Student: The target is a VRR-NUC domain-containing protein: MTKSESDIQSLILIYVTSLPESFAFRMNTGVSNNDGRFTRYGIPGQPDIFMIYRGRFIGVEVKTKTGRQSEKQKQWQRNCERAGGIYILARSVDDVRDRLMSEGLL

The starting antibody Fv, numbered sequentially along each chain: VH: EVQLVQSGAEVKKPGASVKVSCEASGYTFTDYVMNWVRQATGQGPEWMGWMDPDNGLSGYAQKFQGRVTLTGDTSISTAYMELSSLRSEDTAVYYCARLRYYDSDGIVFSFDLWGRGTLVTVSS VL: DIVMTQSPSILSASVGDRVTITCRASQTINDDLAWYQQKPAEAPKLLIYKASTLHSGVPSRFSGSGSGTEFTLTISSLQPDDFGIYYCQQYDQQPWNFGQGTKVEIK

Backbone model:
Amino acid sequence: MTKSESDIQSLILIYVTSLPESFAFRMNTGVSNNDGRFTRYGIPGQPDIFMIYRGRFIGVEVKTKTGRQSEKQKQWQRNCERAGGIYILARSVDDVRDRLMSEGLL
Amino acid sequence: EVQLVQSGAEVKKPGASVKVSCEASGYTFTDYVMNWVRQATGQGPEWMGWMDPDNGLSGYAQKFQGRVTLTGDTSISTAYMELSSLRSEDTAVYYCARLRYYDSDGIVFSFDLWGRGTLVTVSS
Amino acid sequence: DIVMTQSPSILSASVGDRVTITCRASQTINDDLAWYQQKPAEAPKLLIYKASTLHSGVPSRFSGSGSGTEFTLTISSLQPDDFGIYYCQQYDQQPWNFGQGTKVEIK
């Protein structure tokens, strides 16, 4: 079965919230309607999952096998990495685990 | 028929290990995350951990970290729970439970299919 | 760890009664709550997930409500088949613990 972006996101959440001393959660963007006024919340291009783990800020952007980052997502990644954060473009739980290992966090 | 079939009851001495099996049938084993839950007589269920058979990853409740190992064998659609250094307070019924992690309305983590349980008795 | 506290511990009611069971979380769990029913010598069975969504095949007399820290399971007209122990479970943070249970006895 081909996993959807939402399926992959769920599996990643199960994994990252199981790590000792991790703080991970979903971040949503969207638009709300308050008496005909549309309010955008969140930051354009922000990743699907935010995580603090062993003192590091980690953003996880989830994509299917063929999904690609938008330009706003690429800009968010650049801003994050310039500030010293870790940005993971993940297509599987293994992508997250492998990156955490390469950063010396596992 | 969609079901989880668990191995039979076990009697163990303190300090031993036990390995309980859970064979999935009627659905694709690697499409769901398997969980293990135990229940001592007269008490509520206690979640032990999860294992994803698709990638072999697992996570454990801190209480069991270091004593429990959750694994799977995709060739026979079977999950395993091994608990070591057994004590009398480990006497319980051990359940495997399939995690449904997907819903059209978002992320949901619910146990929609359970094995019938395996009684593990630890006594000297 | 998030502590789930159920009340009452034991509830005696007659067939046809409206029954309400409560579950309180020690911190917000949003709507990440499931309810299970367990009959003697059986595994738990899923009734409700996402606080209020009825699992497939569960009778419509069961309903769930709440968000944040306070949740209720309601049986609108208690039937003889409904006796047993009811558990809530949070799945907002691991460990995904259960409440201690509420036993529903039919008078």
């Amino acid at each position: 079965m081909t996993k959807s972006e939402s399926d992959i996101q769920s599996l990643i959440l199960i994994y990252v919230t199981s790590l000792p001393e991790s703080f991970a959660f979903r971040m949503n963007t969207g638009v709300s309607n308050n008496d005909g006024r549309f309010t955008r919340y969140g930051i354009p291009g922000q990743p699907d999952i935010f995580m603090i783990y062993r003192g590091r800020f980690i953003g996880v952007e989830v994509k299917t096998k063929t999904g690609r980052q938008s330009e706003k997502q690429k800009q968010w990644q650049r801003n994050c990495e310039r500030a010293g954060g870790i940005y993971i473009l993940a297509r599987s739980v293994d992508d997250v685990r492998d990156r955490l290992m390469s950063e010396g966090l596992l | 028929e969609v079901q989880l079939v668990q191995s039979g009851a076990e009697v163990k001495k303190p300090g031993a290990s036990v390995k309980v099996s859970c064979e999935a049938s009627g659905y694709t084993f690697t499409d769901y995350v398997m969980n293990w839950v135990r229940q001592a007589t007269g008490q509520g269920p206690e979640w032990m951990g999860w294992m994803d058979p698709d990638n072999g990853l697992s996570g454990y409740a801190q209480k069991f970290q270091g004593r429990v190992t959750l694994t799977g064998d995709t060739s026979i659609s079977t999950a395993y729970m091994e608990l070591s250094s057994l004590r009398s307070e480990d006497t319980a019924v051990y359940y495997c439970a399939r995690l449904r992690y997907y819903d059209s309305d978002g992320i949901v983590f619910s146990f929609d299919l359970w094995g019938r349980g395996t009684l593990v008795t630890v006594s000297s | 760890d998030i502590v789930m506290t159920q009340s009452p511990s034991i509830l005696s009611a007659s067939v046809g009664d409206r029954v309400t069971i409560t579950c309180r979380a020690s911190q917000t769990i949003n709507d990440d709550l499931a309810w299970y029913q367990q009959k003697p010598a059986e595994a738990p069975k899923l009734l409700i997930y996402k606080a209020s969504t009825l699992h497939s095949g569960v009778p419509s007399r069961f309903s769930g409500s709440g968000s944040g820290t306070e949740f209720t399971l309601t049986i609108s007209s208690l039937q003889p088949d409904d006796f047993g122990i009811y558990y809530c479970q949070q799945y907002d943070q691991q460990p995904w613990n259960f409440g201690q249970g509420t036993k529903v006895e039919i008078k």

All structures and outcomes here are model predictions, and none comes from an experiment.

After heavy Y101M, does the binder hold the target more or less avidly?

Tutor: Far less avidly, the model predicts. In CDR-H3, heavy Y101 lies against target D7, S10 and L11 and makes a backbone hydrogen bond to S10. Methionine keeps S10 and L11 and reaches I14, but loses D7 and that bond. Heavy D31 also leaves target M1. Hydrophobic packing alone seems insufficient here.

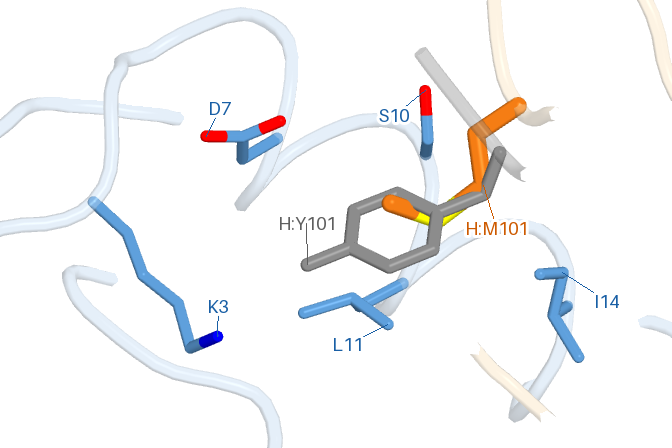
Heavy Y101M near target D7, S10, L11 and I14, with the old side chain gray, the new one orange and target residues blue. Dashes in these pictures mark polar contacts in a single prediction; the description keeps to bonds found in a majority of the models.

Student: What's heavy I107Q likely to do to binding?

Tutor: Likely nothing. This CDR-H3 isoleucine rests on target Q9, S10 and R26, while glutamine only grazes S10, L13 and R26. That packing apparently contributes little. We keep isoleucine.

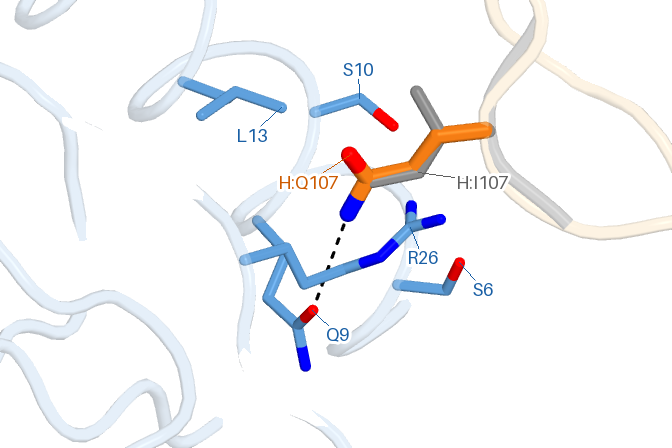
Heavy I107Q beside target Q9, S10, L13 and R26.

Student: How would heavy F109L change the interaction?

Tutor: It is predicted to weaken it. Heavy F109, also in CDR-H3, covers target S10, L13 and I14, along one face of a helix. The smaller leucine retains only I14, and heavy Y101 loses its backbone hydrogen bond to S10. The broad ring probably fills this space better.

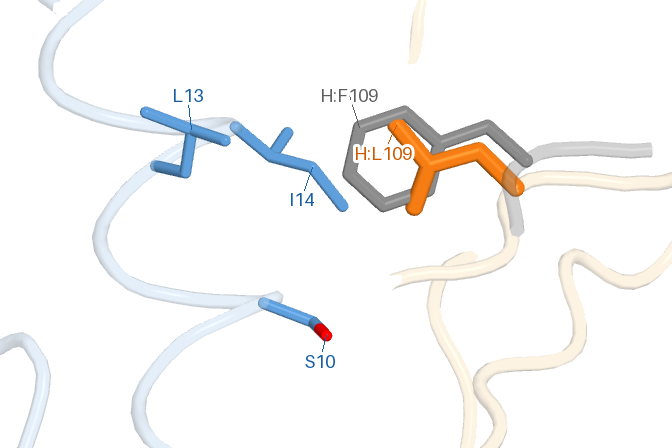
Heavy F109L with target S10, L13 and I14.

Student: I'm deciding whether to order heavy L57Y. Does it bind better or worse than the parent sequence?

Tutor: Better; predicted binding improves. In CDR-H2, leucine meets only target Y15. Tyrosine keeps that contact, extends to V93, D94 and R97 on another helix, and hydrogen-bonds to D94. A long ring with a polar tip seems suited to this mix of hydrophobic and charged residues. Heavy L57Y joins the parent sequence.

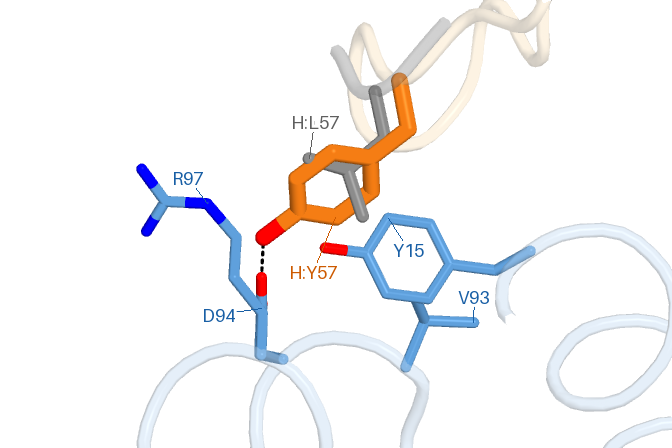
Heavy L57Y among target Y15, V93, D94 and R97.

Student: On that new parent, does heavy I107Q make binding more or less avid?

Tutor: Apparently neither; modelled binding looks unchanged. Here isoleucine sits against target R26, whereas glutamine sits against L13. With similar results in both backgrounds, the position seems tolerant of a polar side chain. Isoleucine stays.

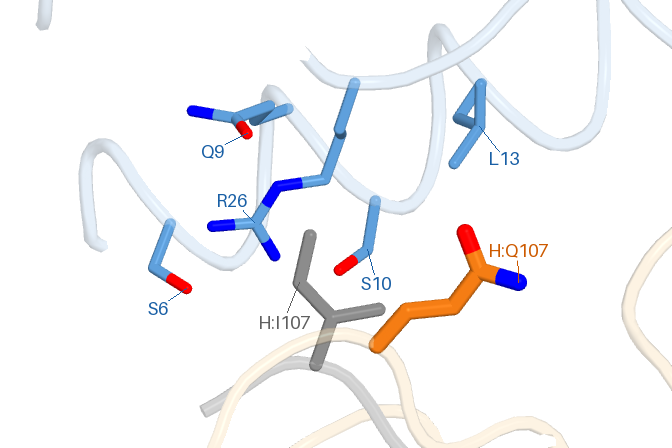
Heavy I107Q in the heavy Y57 background, near target L13 and R26.

Student: What's heavy L99I likely to do?

Tutor: Likely diminish binding. Either side chain only brushes target I14, so the contacts don't explain the drop. Isoleucine branches closer to the backbone, which might disturb the base of CDR-H3.

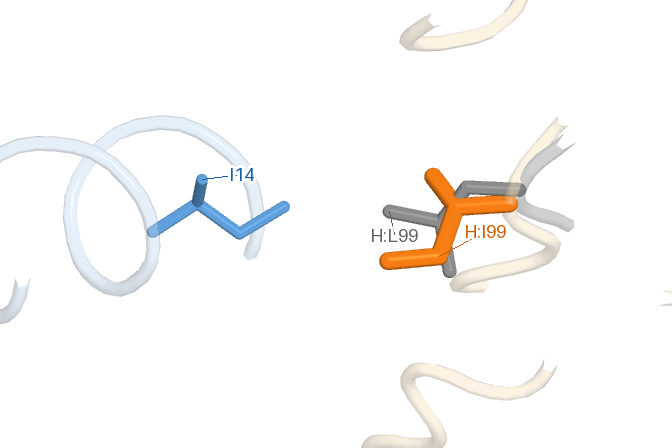
Heavy L99I next to target I14.

Student: How would heavy D52Y affect the interaction?

Tutor: It likely wouldn't change it. The CDR-H2 aspartate is at the fringe of target L11. Tyrosine settles against L11 and hydrogen-bonds to target K3, but heavy Y57 loses its packing on target D94. The gains and the loss may cancel, and the parent sequence keeps aspartate.

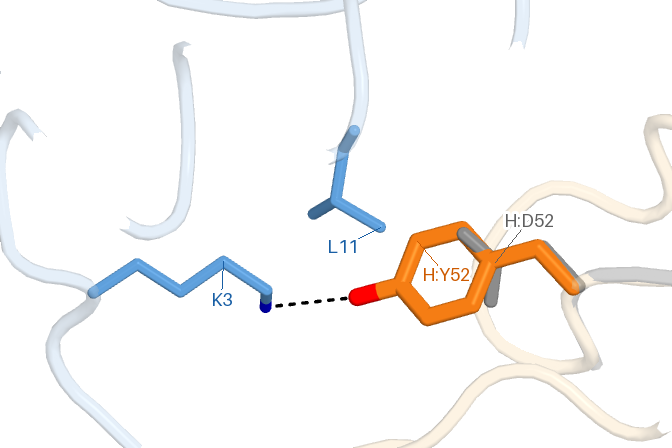
Heavy D52Y with target K3 and L11.

Student: Would heavy F109Y bind better or worse than the parent sequence?

Tutor: Worse; predicted binding drops. Tyrosine preserves the contacts with target S10, L13 and I14 and adds a hydrogen bond to the S10 backbone, so the contacts alone don't account for it. Perhaps the hydroxyl crowds the site, or costs more to strip of water than the bond repays. Phenylalanine outperforms both a smaller side chain and a more polar one.

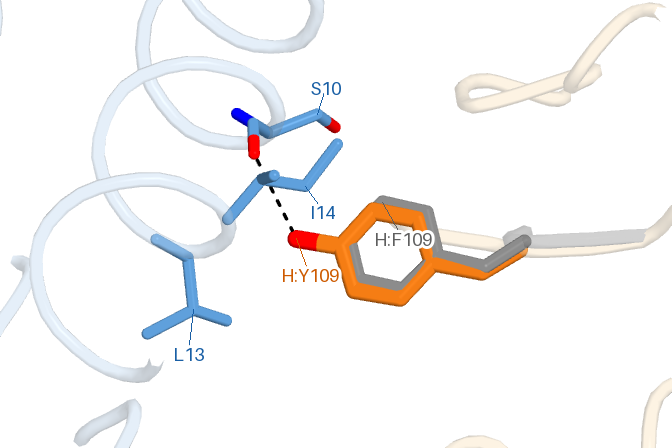
Heavy F109Y against target S10, L13 and I14.

Student: After heavy L99E, is binding more or less avid?

Tutor: Far less avid, by prediction. Leucine only skims target I14, yet with glutamate the model cannot place the binder reliably, so there are no new contacts to interpret. A charge may be costly beside that hydrophobic residue. Since isoleucine also does worse, leucine's particular shape may support the loop.

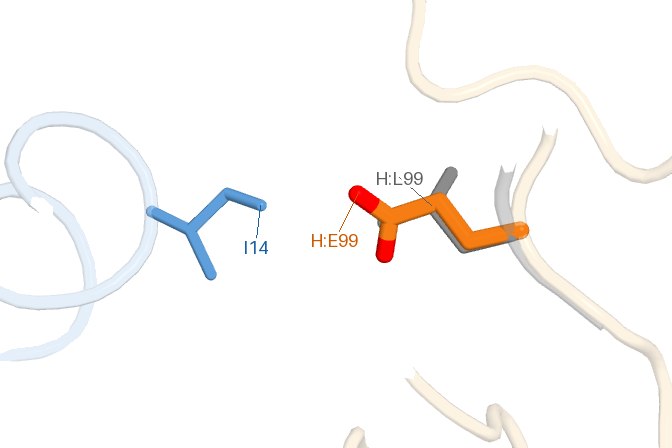
Heavy L99E laid onto the parent's pose, near target I14.

Student: What's heavy Y102R likely to do to binding?

Tutor: Likely enhance it. This CDR-H3 tyrosine leans on target D7. Arginine does too, and adds a salt bridge to it. Its positive charge also comes close to target K3, but the attraction to D7 appears to outweigh that repulsion. We carry heavy Y102R forward.

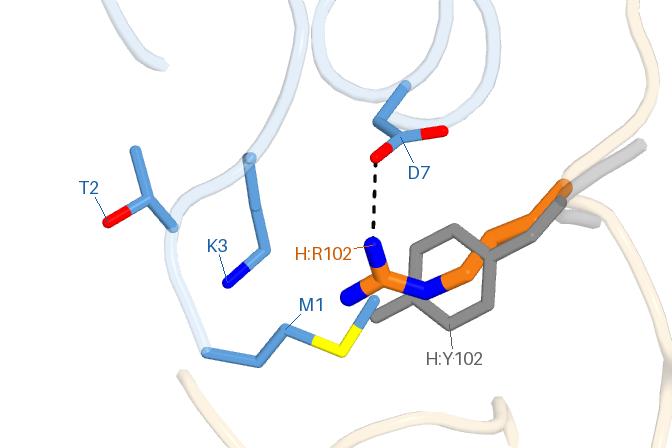
Heavy Y102R near target K3 and D7.

Student: How would heavy R102L then change the interaction?

Tutor: The model expects it to weaken. Leucine removes the like-charge pairing with target K3, but gives up the salt bridge and makes only glancing contact with S6 and D7. That supports the idea that reaching D7 with a positive charge is what helps. Arginine stays.

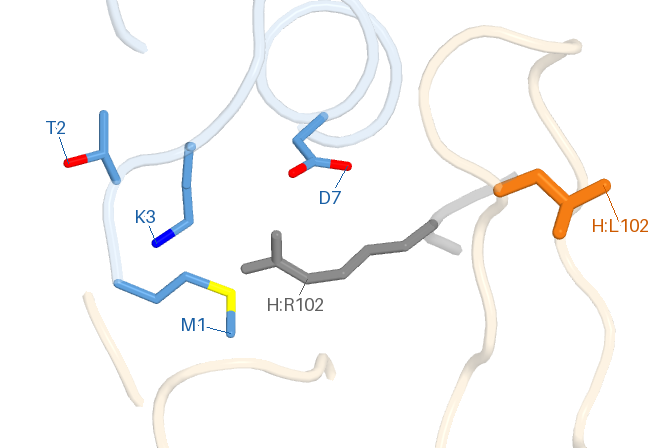
Heavy R102L near target K3 and D7.

Student: Suppose I order heavy Y101R. Does it bind better or worse than the parent sequence?

Tutor: Neither; predicted binding is about the same. Tyrosine lies across target D7, S10 and L11. Arginine forms a salt bridge with D7, hydrogen-bonds to S10 and packs against S10, L11 and I14. Heavy R102 and I107 also pick up target S6, and R102 is no longer close to K3.

Unlike methionine, arginine still engages D7, which may be why it can stand in for tyrosine. With no clear gain, we keep tyrosine.

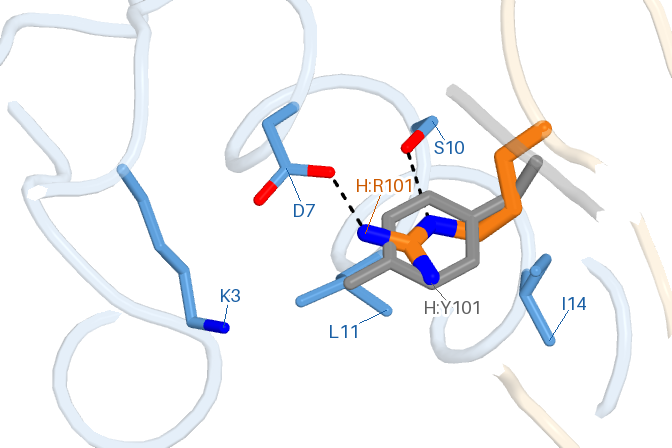
Heavy Y101R along target D7, S10, L11 and I14.

Student: After heavy D103Y, does the binder hold on more or less avidly?

Tutor: More avidly, the prediction suggests. Both aspartate and tyrosine make only marginal contact with target S6, so direct contacts offer no explanation. Removing a negative charge might help near the acidic target D7, or the change might steady CDR-H3. It enters the parent sequence.

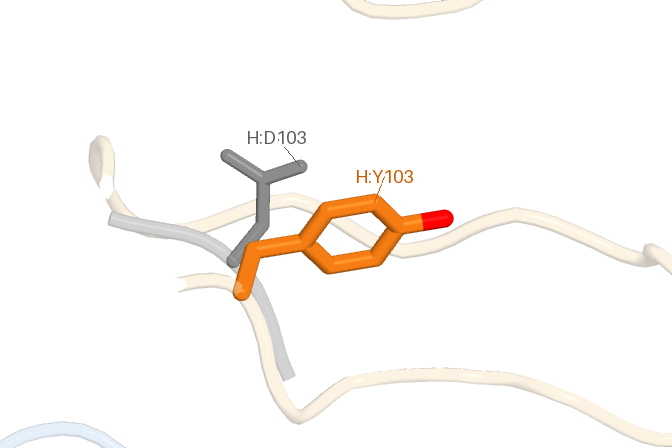
Heavy D103Y, with no target residue close enough to be drawn.

Student: What's heavy Y57N likely to do?

Tutor: Likely diminish binding. Asparagine hydrogen-bonds to target D94 and R97, but loses the ring's packing against Y15, V93, D94 and R97. Leucine offers limited packing and asparagine offers hydrogen bonds; tyrosine probably beats them by combining broad packing with a hydrogen bond.

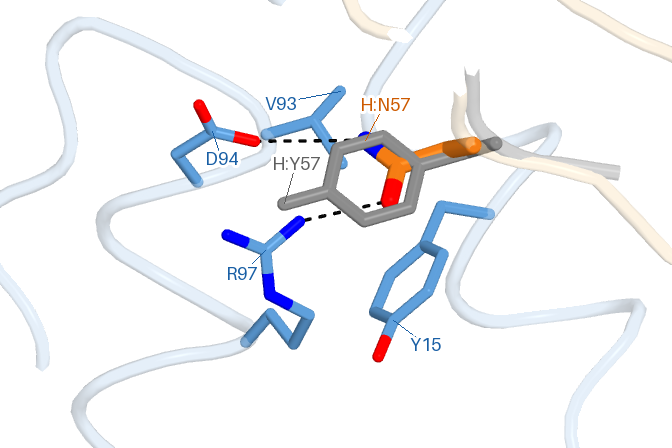
Heavy Y57N among target Y15, V93, D94 and R97.

Student: How would heavy Y101D change the interaction?

Tutor: It is predicted to weaken it greatly. The short aspartate loses tyrosine's contacts with target D7, S10 and L11 and puts a negative charge next to D7. Elsewhere, light K50 comes near the similarly charged target R26, although heavy R102 is no longer close to target K3. Lost packing and repulsion probably both contribute.

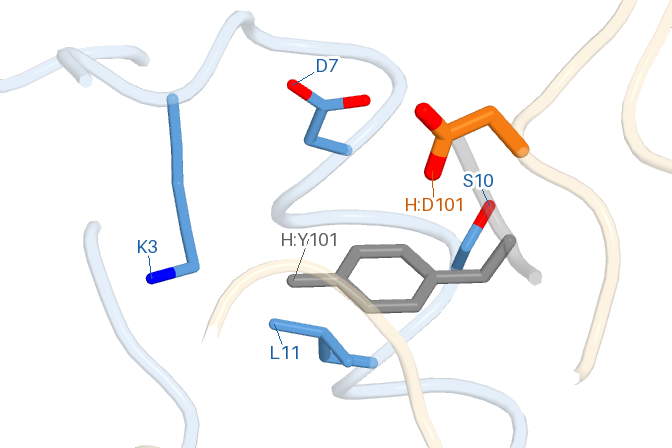
Heavy Y101D near target D7, S10 and L11.

Student: Which design comes out best overall?

Tutor: Heavy L57Y/Y102R/D103Y. It is predicted to bind far better than the starting antibody, and its interface is modelled with confidence.

Its sequence is: VH: EVQLVQSGAEVKKPGASVKVSCEASGYTFTDYVMNWVRQATGQGPEWMGWMDPDNGYSGYAQKFQGRVTLTGDTSISTAYMELSSLRSEDTAVYYCARLRYRYSDGIVFSFDLWGRGTLVTVSS VL: DIVMTQSPSILSASVGDRVTITCRASQTINDDLAWYQQKPAEAPKLLIYKASTLHSGVPSRFSGSGSGTEFTLTISSLQPDDFGIYYCQQYDQQPWNFGQGTKVEIK

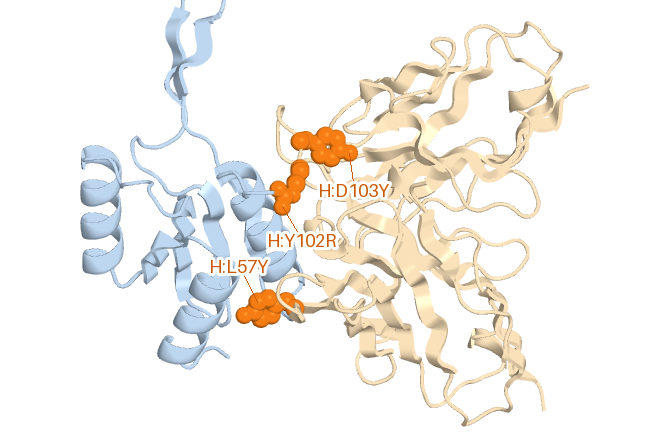
The final complex, with the target pale blue, the binder pale orange and side chains that differ from the start as orange spheres.

Student: What does this target want from a binder?

Tutor: The predictions favor covering the target helix from D7 to S18, with aromatic rings on its hydrophobic face and complementary polar groups at the edges. Heavy 109 prefers phenylalanine over target S10 and I14. Heavy 101 needs a large side chain that spans target S10 and L11 while engaging D7, as tyrosine and arginine do. Heavy 102 favors arginine for its salt bridge to target D7, and heavy 57 favors tyrosine, bridging target Y15 to V93, D94 and R97.

Heavy W50 and light W96 also pack against target I14, light Q94 hydrogen-bonds to target T17 and the I14 backbone, and heavy D54 pairs with target K3, though no step tests these positions.

Despite little direct contact, heavy 99 favors leucine and heavy 103 favors tyrosine over aspartate. Heavy 107 tolerates glutamine and heavy 52 tolerates tyrosine. The predictions argue against acidic residues at heavy 99 or 101, methionine at 101, smaller side chains at 57, 102 or 109, and an added hydroxyl at 109.